The target is a bacterial SUKH-3 domain-containing protein.

Target sequence: MSIYLKNLTQRAQYLKILQSIGWYKGRKVDIQAFKQEALEKNAPFSEQIRSFLAEYSNLDTTVFIGFESNHSKPCYHYTFIITKEMSSYLYKTNDYKEIIRFADEETLCIGMMGYYYPAVCAIGRSGKLYFKHDYDDNVQVFDSILESISHELRHHQDLTCVSTTSEI

Starting binder: MKAIDRLRIFLRNLPEARDDPEAQEIVAELYRARNAEEFLAILRRLEARGVKVPKYIYEVAEELFK

Backbone model:
Amino acid sequence: MSIYLKNLTQRAQYLKILQSIGWYKGRKVDIQAFKQEALEKNAPFSEQIRSFLAEYSNLDTTVFIGFESNHSKPCYHYTFIITKEMSSYLYKTNDYKEIIRFADEETLCIGMMGYYYPAVCAIGRSGKLYFKHDYDDNVQVFDSILESISHELRHHQDLTCVSTTSEI
Amino acid sequence: MKAIDRLRIFLRNLPEARDDPEAQEIVAELYRARNAEEFLAILRRLEARGVKVPKYIYEVAEELFK
């Protein structure tokens, strides 16, 4: 299913992209799987983490973002996976270890997000989001998912649509 | 969805693989891998074809088959 993005503000475009991933205002889902994971990993489960996971957990899709281009098939793949299952495989990765070394707080590994080469993502006790891309020596820090999307797409002002693979 | 299926979807959409029919056939073999050794061998074939495979995929593959 395609959602039209032309003639919207960048903020509105990012919000529609998040909605195409499966988010909606007031979303609140069961977080028991992540709570058990945090206990098993001796990871934090603060109110900020609980609030974030209630809003965003169980999102698991890749969306395709169209933009105006000379290319025959412009492709902007945005992967968005926040699931206990995916996060459970990421704890031993070098990218997550880099997040742990960088963060001044305890973190919970939550999944993978981003364009083409998605970052390993974690959330701190404070609610801050930590992103580590394999190709980048630096850890990026965001206060919200929308901020992370804004950062990833900041150089693209020509977005036309977003579609999902879940239509099949 | 199982983690292996998510990795396969991710890999098939990598920019070097997306429009390459041969790379797509190699990615399809990932769902038939029965252990870490087979999975890693397929990943190495992708890299030999010029597909950049992030390091964490190799690390996750080892965890996936424990």

Every structure and change in binding described here is a computed prediction, not a measurement.

## Mutant 1

Binder Phe10 rests against target Tyr117 and Pro118, and binder Leu64 against target Tyr89. Is p.Phe10Trp with p.Leu64Pro an upgrade?

No, it is a predicted downgrade, so the starting binder remains the working design. No reliable binding arrangement emerges. Tryptophan may crowd the interface, or proline may disturb helix 5.

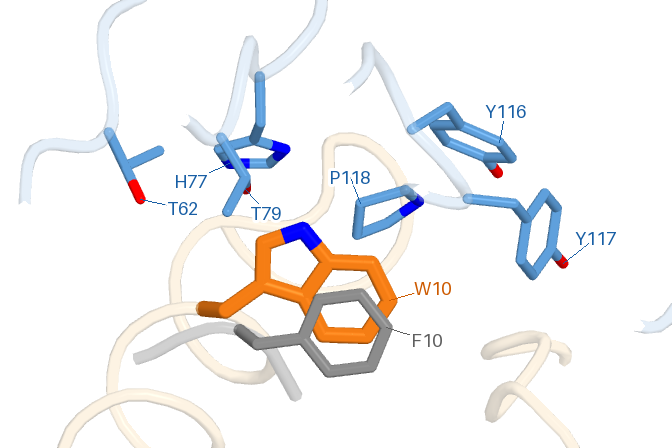
Binder p.Phe10Trp near target Tyr117 and Pro118, with the old side chain gray, the new one orange and target residues blue. Throughout, dashed lines are the polar contacts of just the one model drawn; only those that persist from model to model count as bonds in the text.

## Mutant 2

Binder Lys55, in helix 5, hydrogen-bonds through its backbone to target Asp134. Should p.Lys55Pro go into the affinity-maturation round?

No; it is predicted to undermine binding, and the binder's placement becomes uncertain. Proline lacks a backbone amide hydrogen, so it probably cannot keep that bond.

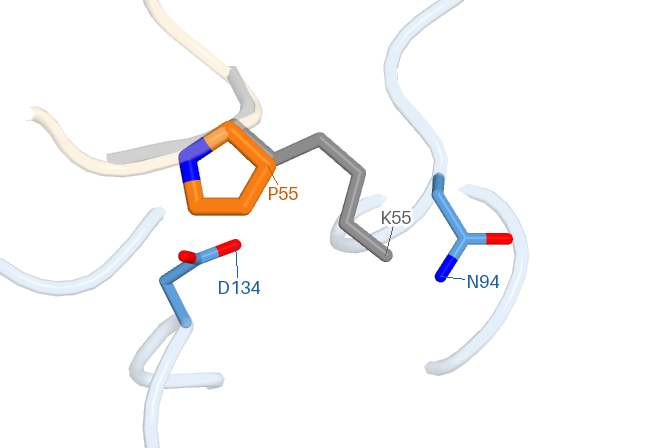
Binder p.Lys55Pro, overlaid on the working design's pose, near target Asn94 and Asp134.

## Mutant 3

Binder Val60, also in helix 5, leans on target Tyr89. Is p.Val60Asp something you'd regret ordering?

Probably; predicted binding gets worse, with no convincing complex. Pressing a charged carboxylate against an aromatic ring likely costs favourable interactions with water.

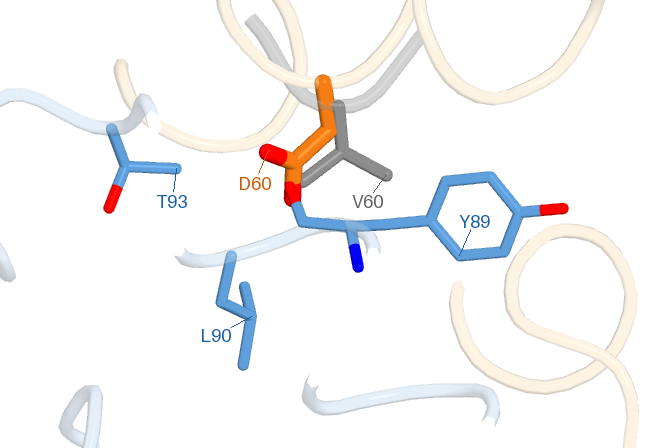
Binder p.Val60Asp, overlaid on the working design's pose, near target Tyr89, Leu90 and Thr93.

## Mutant 4

Binder Arg18, in helix 2, only grazes target Lys73, Cys75, His77 and Tyr116. Does the p.Arg18Phe mutant lose affinity?

Yes, predicted affinity is lost, and the fit is uncertain. Such faint contacts do not explain the loss.

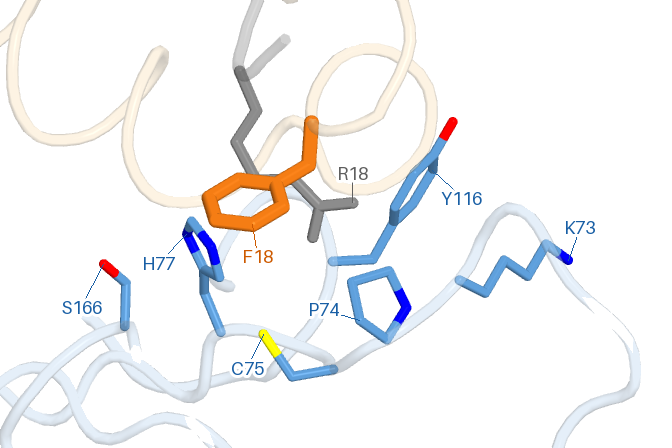
Binder p.Arg18Phe near target Lys73, Cys75, His77 and Tyr116.

## Mutant 5

Binder Lys55 holds target Asp134 through its backbone. What's the verdict on p.Lys55Arg?

Favourable: modelled binding improves, and Arg55 enters the working design. It keeps the backbone bond and adds contact with target Asn94. Binder Phe10 also trades target Tyr117 for Thr79, Ile81 and Met112. Either arginine's longer reach or this repacking could contribute.

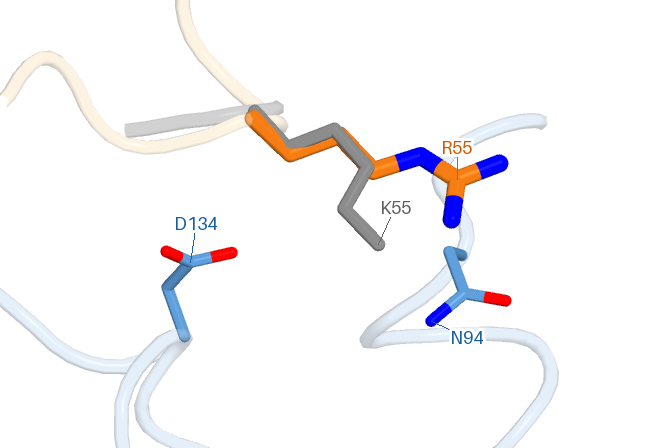
Binder p.Lys55Arg near target Asn94 and Asp134.

## Mutant 6

Binder Val60 and Leu64, a helical turn apart, both touch target Tyr89. Is p.Val60Thr with p.Leu64Phe an upgrade?

No, it is a steep predicted downgrade, without a dependable structure of the complex. Threonine's polarity, phenylalanine's bulk or both may spoil the fit around that ring.

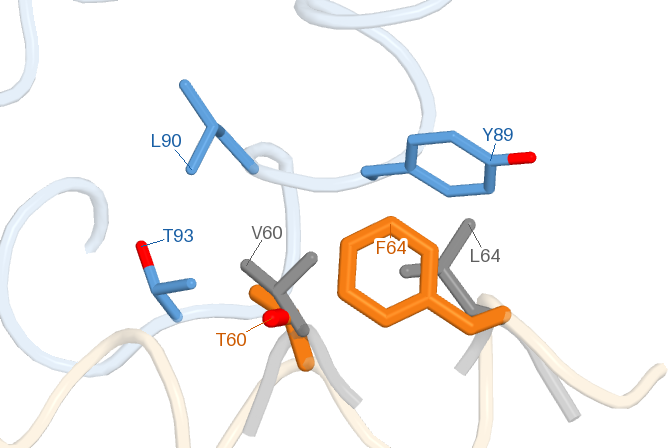
Binder p.Val60Thr and p.Leu64Phe near target Tyr89, Leu90 and Thr93.

## Mutant 7

In helix 1, binder Arg6 forms a salt bridge with target Asp60, hydrogen-bonds to its backbone and to target Thr62, and lies against target Ile81 and Met86. Binder Phe10 meets target Thr79, Ile81, Met112 and Pro118. Should p.Arg6Ile with p.Phe10Trp go into affinity maturation?

No; the pair is predicted to undermine binding severely, leaving no clear docking position. Isoleucine cannot make arginine's polar bonds and tryptophan may be too large, but their effects cannot be separated.

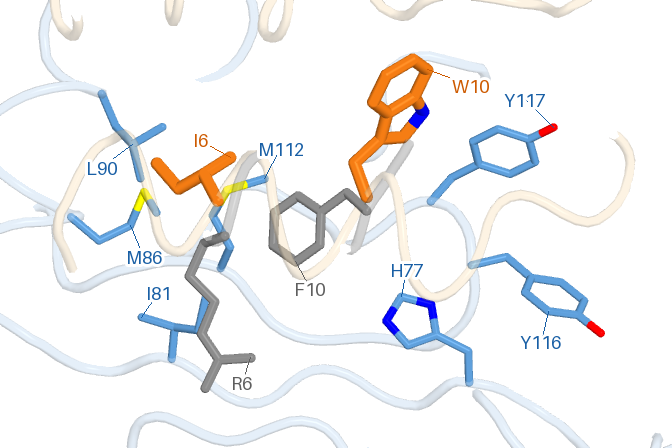
Binder p.Arg6Ile and p.Phe10Trp, overlaid on the working design's pose, near target Ile81, Met86 and Met112.

## Mutant 8

Binder Glu63, in helix 5, touches target Tyr89 and forms a salt bridge with target Lys92. Would you regret ordering p.Glu63Lys?

Probably; computed binding gets much worse, and the binder cannot be placed reliably. Reversing the charge likely turns attraction to that lysine into repulsion.

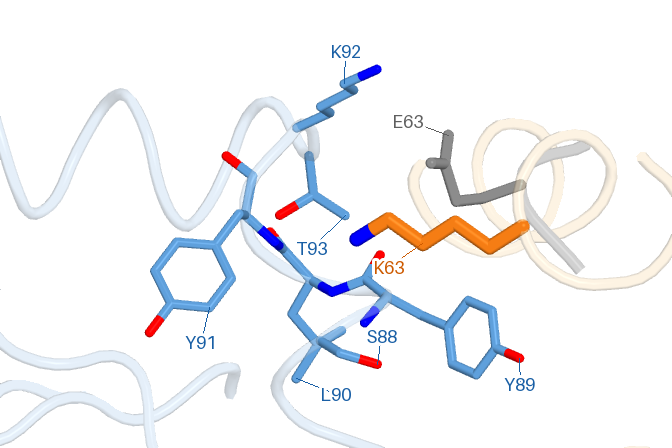
Binder p.Glu63Lys, overlaid on the working design's pose, near target Tyr89 and Lys92.

## Mutant 9

Binder Lys52, in a loop, just brushes target Tyr117. Does the p.Lys52Arg mutant lose affinity?

No, it gains greatly in predicted affinity and becomes the working design. Arg52 forms a salt bridge with target Asp134. Since the charge is unchanged, the advantage probably lies in how the guanidinium group presents its hydrogen-bond donors to the carboxylate.

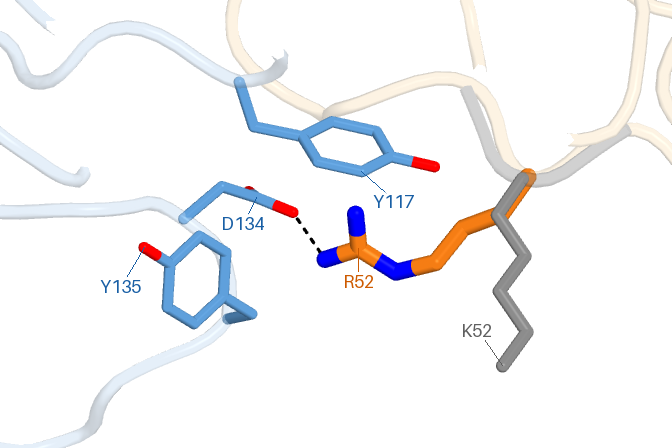
Binder p.Lys52Arg near target Tyr117, Asp134 and Tyr135.

## Mutant 10

Binder Arg6 bonds to target Asp60 and Thr62 while lying along target Thr61, Ile81 and Met86. What's the verdict on p.Arg6Lys?

Unfavourable, with far weaker predicted binding. Lys6 keeps only the salt bridge to target Asp60, and binder Met1 loses its backbone bond to that residue. Charge alone apparently cannot replace arginine's hydrogen bonding and broad packing surface.

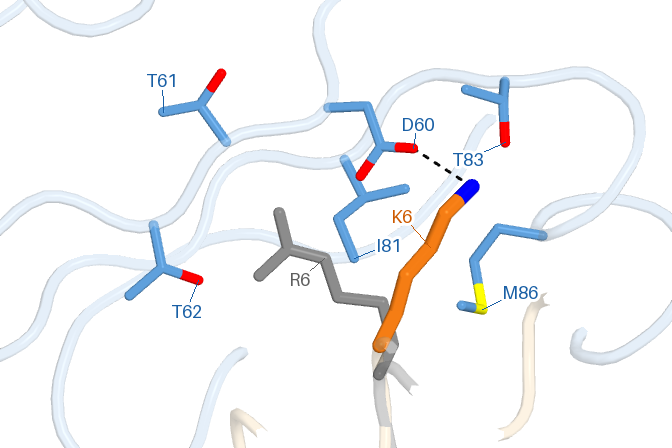
Binder p.Arg6Lys near target Asp60, Thr62, Ile81 and Met86.

## Mutant 11

Binder Ala3, in helix 1, touches target Tyr89 and hydrogen-bonds through its backbone to target Glu85. Binder Arg18 now rests on target Cys75. Is p.Ala3Leu with p.Arg18Gln an upgrade?

No, the prediction is a major downgrade. Leu3 still meets target Tyr89 but loses the backbone bond, while Gln18 merely skims target Lys73. Binder Leu64 also leaves target Tyr89. Leucine at position 3 may wedge the surfaces apart, though either replacement could be responsible.

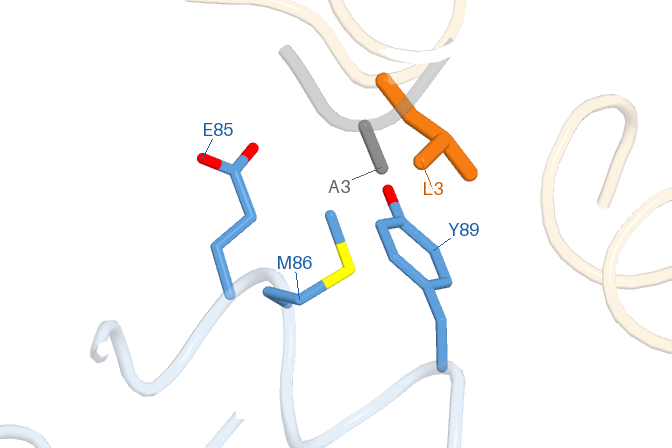
Binder p.Ala3Leu near target Glu85, Met86 and Tyr89.

## Mutant 12

Binder Val60 still sits against target Tyr89. Should p.Val60Thr alone go into the affinity-maturation round?

No; it is expected to undermine binding badly, and no trustworthy complex emerges. Threonine nearly matches valine's shape but swaps a methyl for a hydroxyl. Together with the aspartate result, this suggests the position needs to be nonpolar.

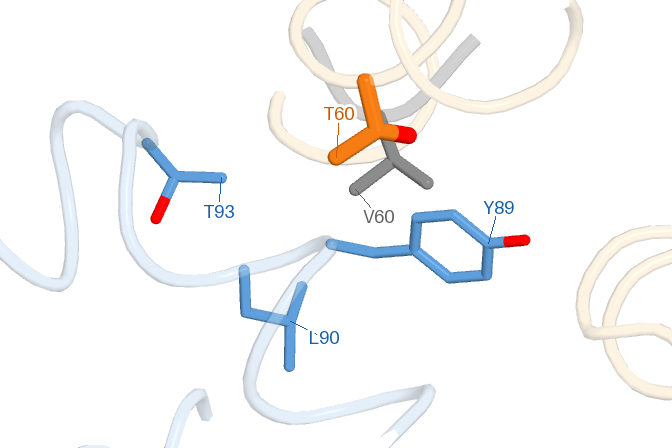
Binder p.Val60Thr near target Tyr89, Leu90 and Thr93.

## Mutant 13

In helix 2, binder Glu16 hydrogen-bonds to target Tyr117, and binder Arg18 contacts target Cys75. Is p.Glu16Leu with p.Arg18Asp an order you'd regret?

Probably; predicted binding falls sharply, and the arrangement is unresolved. Leucine's side chain cannot hydrogen-bond, while aspartate shortens position 18 and reverses its charge. Either could matter.

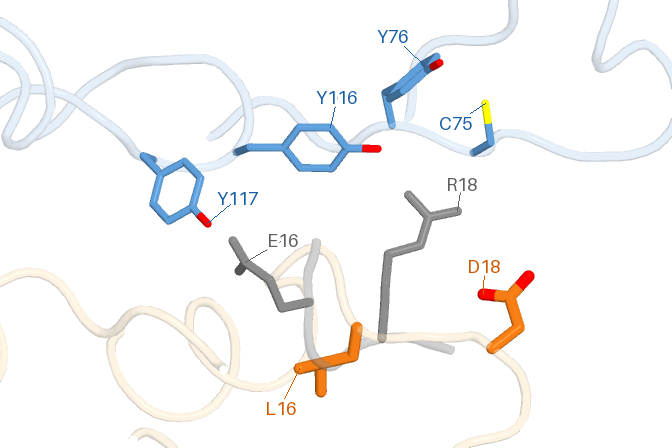
Binder p.Glu16Leu and p.Arg18Asp, overlaid on the working design's pose, near target Cys75 and Tyr117.

## Mutant 14

Binder Phe10 nestles among target Thr79, Ile81, Met112 and Pro118. Does the p.Phe10Pro mutant lose affinity?

Yes, the computed loss is large. Pro10 reaches only target Pro118, and binder Met1 and Arg6 lose hydrogen bonds, although binder Leu14 and Arg52 gain contacts. Proline probably both leaves a gap and distorts helix 1.

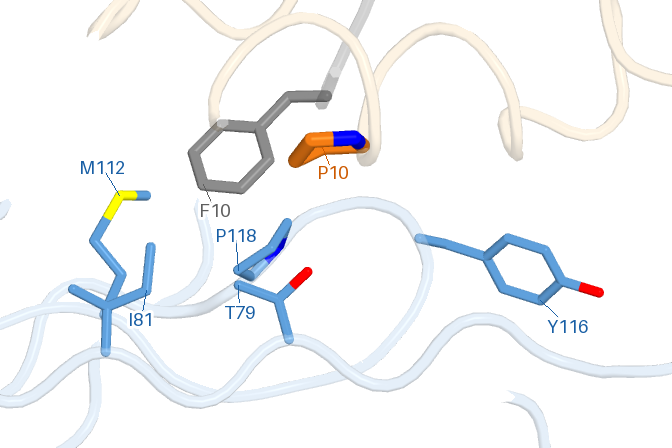
Binder p.Phe10Pro near target Thr79, Ile81, Met112 and Pro118.

## Mutant 15

Binder Arg52 pairs its charge with target Asp134. What's the verdict on p.Arg52His?

Neutral. Predicted binding is about unchanged, and the working design keeps arginine. His52 hydrogen-bonds to target Asp134 and rests against target Tyr117, suggesting that these contacts can stand in for the salt bridge.

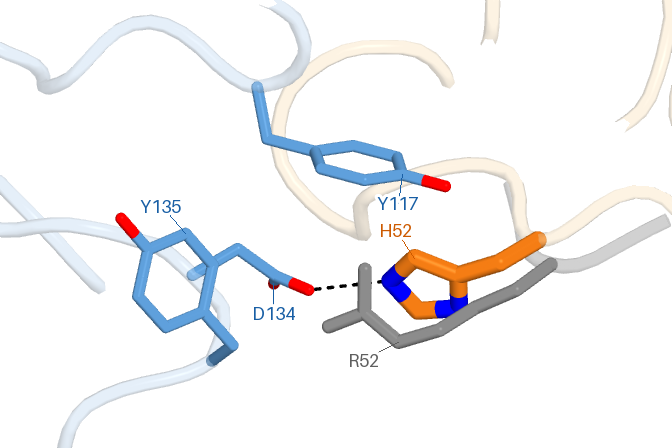
Binder p.Arg52His near target Tyr117, Asp134 and Tyr135.

## Mutant 16

Binder Leu7, in helix 1, has no lasting target contact, while binder Glu63 touches target Tyr89 and pairs with target Lys92. Is p.Leu7Ile with p.Glu63Asp an upgrade?

Yes, it is a large predicted upgrade, and both replacements enter the working design. Ile7 still lacks steady contact, and Asp63 keeps the same partners. Elsewhere, binder Phe10 and Leu14 gain contact with target His77, and binder Glu16 bonds to target Tyr116. Some contacts disappear, including binder Arg6's bond to target Thr62. The binder may settle into a better fit, but neither replacement can be credited alone.

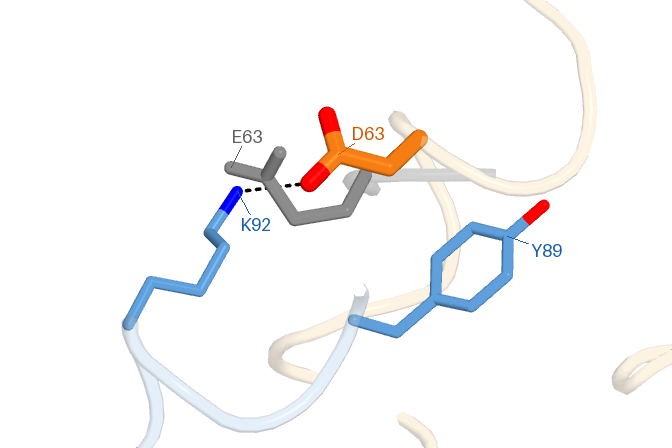
Binder p.Glu63Asp near target Tyr89 and Lys92.

## The resulting design

Mutant 16 is the best overall. It carries p.Leu7Ile, p.Lys52Arg, p.Lys55Arg and p.Glu63Asp, and is predicted to bind far better than the starting binder.

Final sequence: MKAIDRIRIFLRNLPEARDDPEAQEIVAELYRARNAEEFLAILRRLEARGVRVPRYIYEVAEDLFK

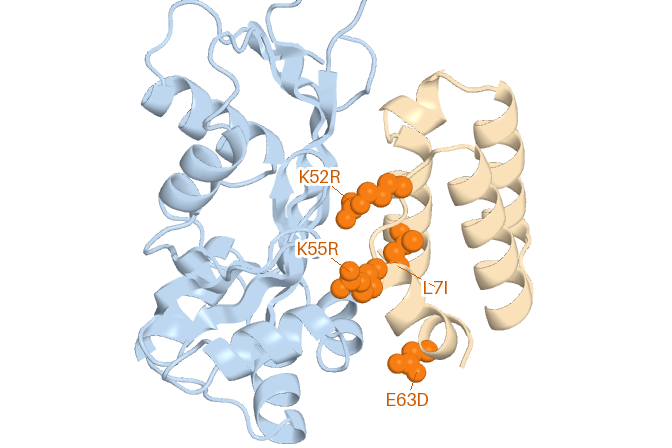
The final complex, with the target pale blue, the binder pale orange and side chains that differ from the start as orange spheres.

## What this target wants

In binder helix 1, the predictions favour arginine at position 6, bonding to target Asp60 and packing along target Ile81 and Met86. They also favour phenylalanine at 10, beside target His77, Tyr117 and Pro118. Binder Arg18 is best retained, as are Ala3 and Glu16, though evidence for those two comes only from paired replacements.

Around target Asp134, they favour arginine or histidine at binder position 52, able to bond to the carboxylate, and arginine at 55, with its backbone amide available. Facing target Tyr89 and Lys92, they favour nonpolar valine at binder position 60 and an acid at 63, best as aspartate together with Ile7. Binder Leu64 also lines this patch but is never replaced alone.

The predictions argue against prolines in the contacting helices, polar side chains at binder position 60 and a positive charge at 63. They also warn against treating lysine and arginine as interchangeable: arginine fares better at binder positions 6, 52 and 55.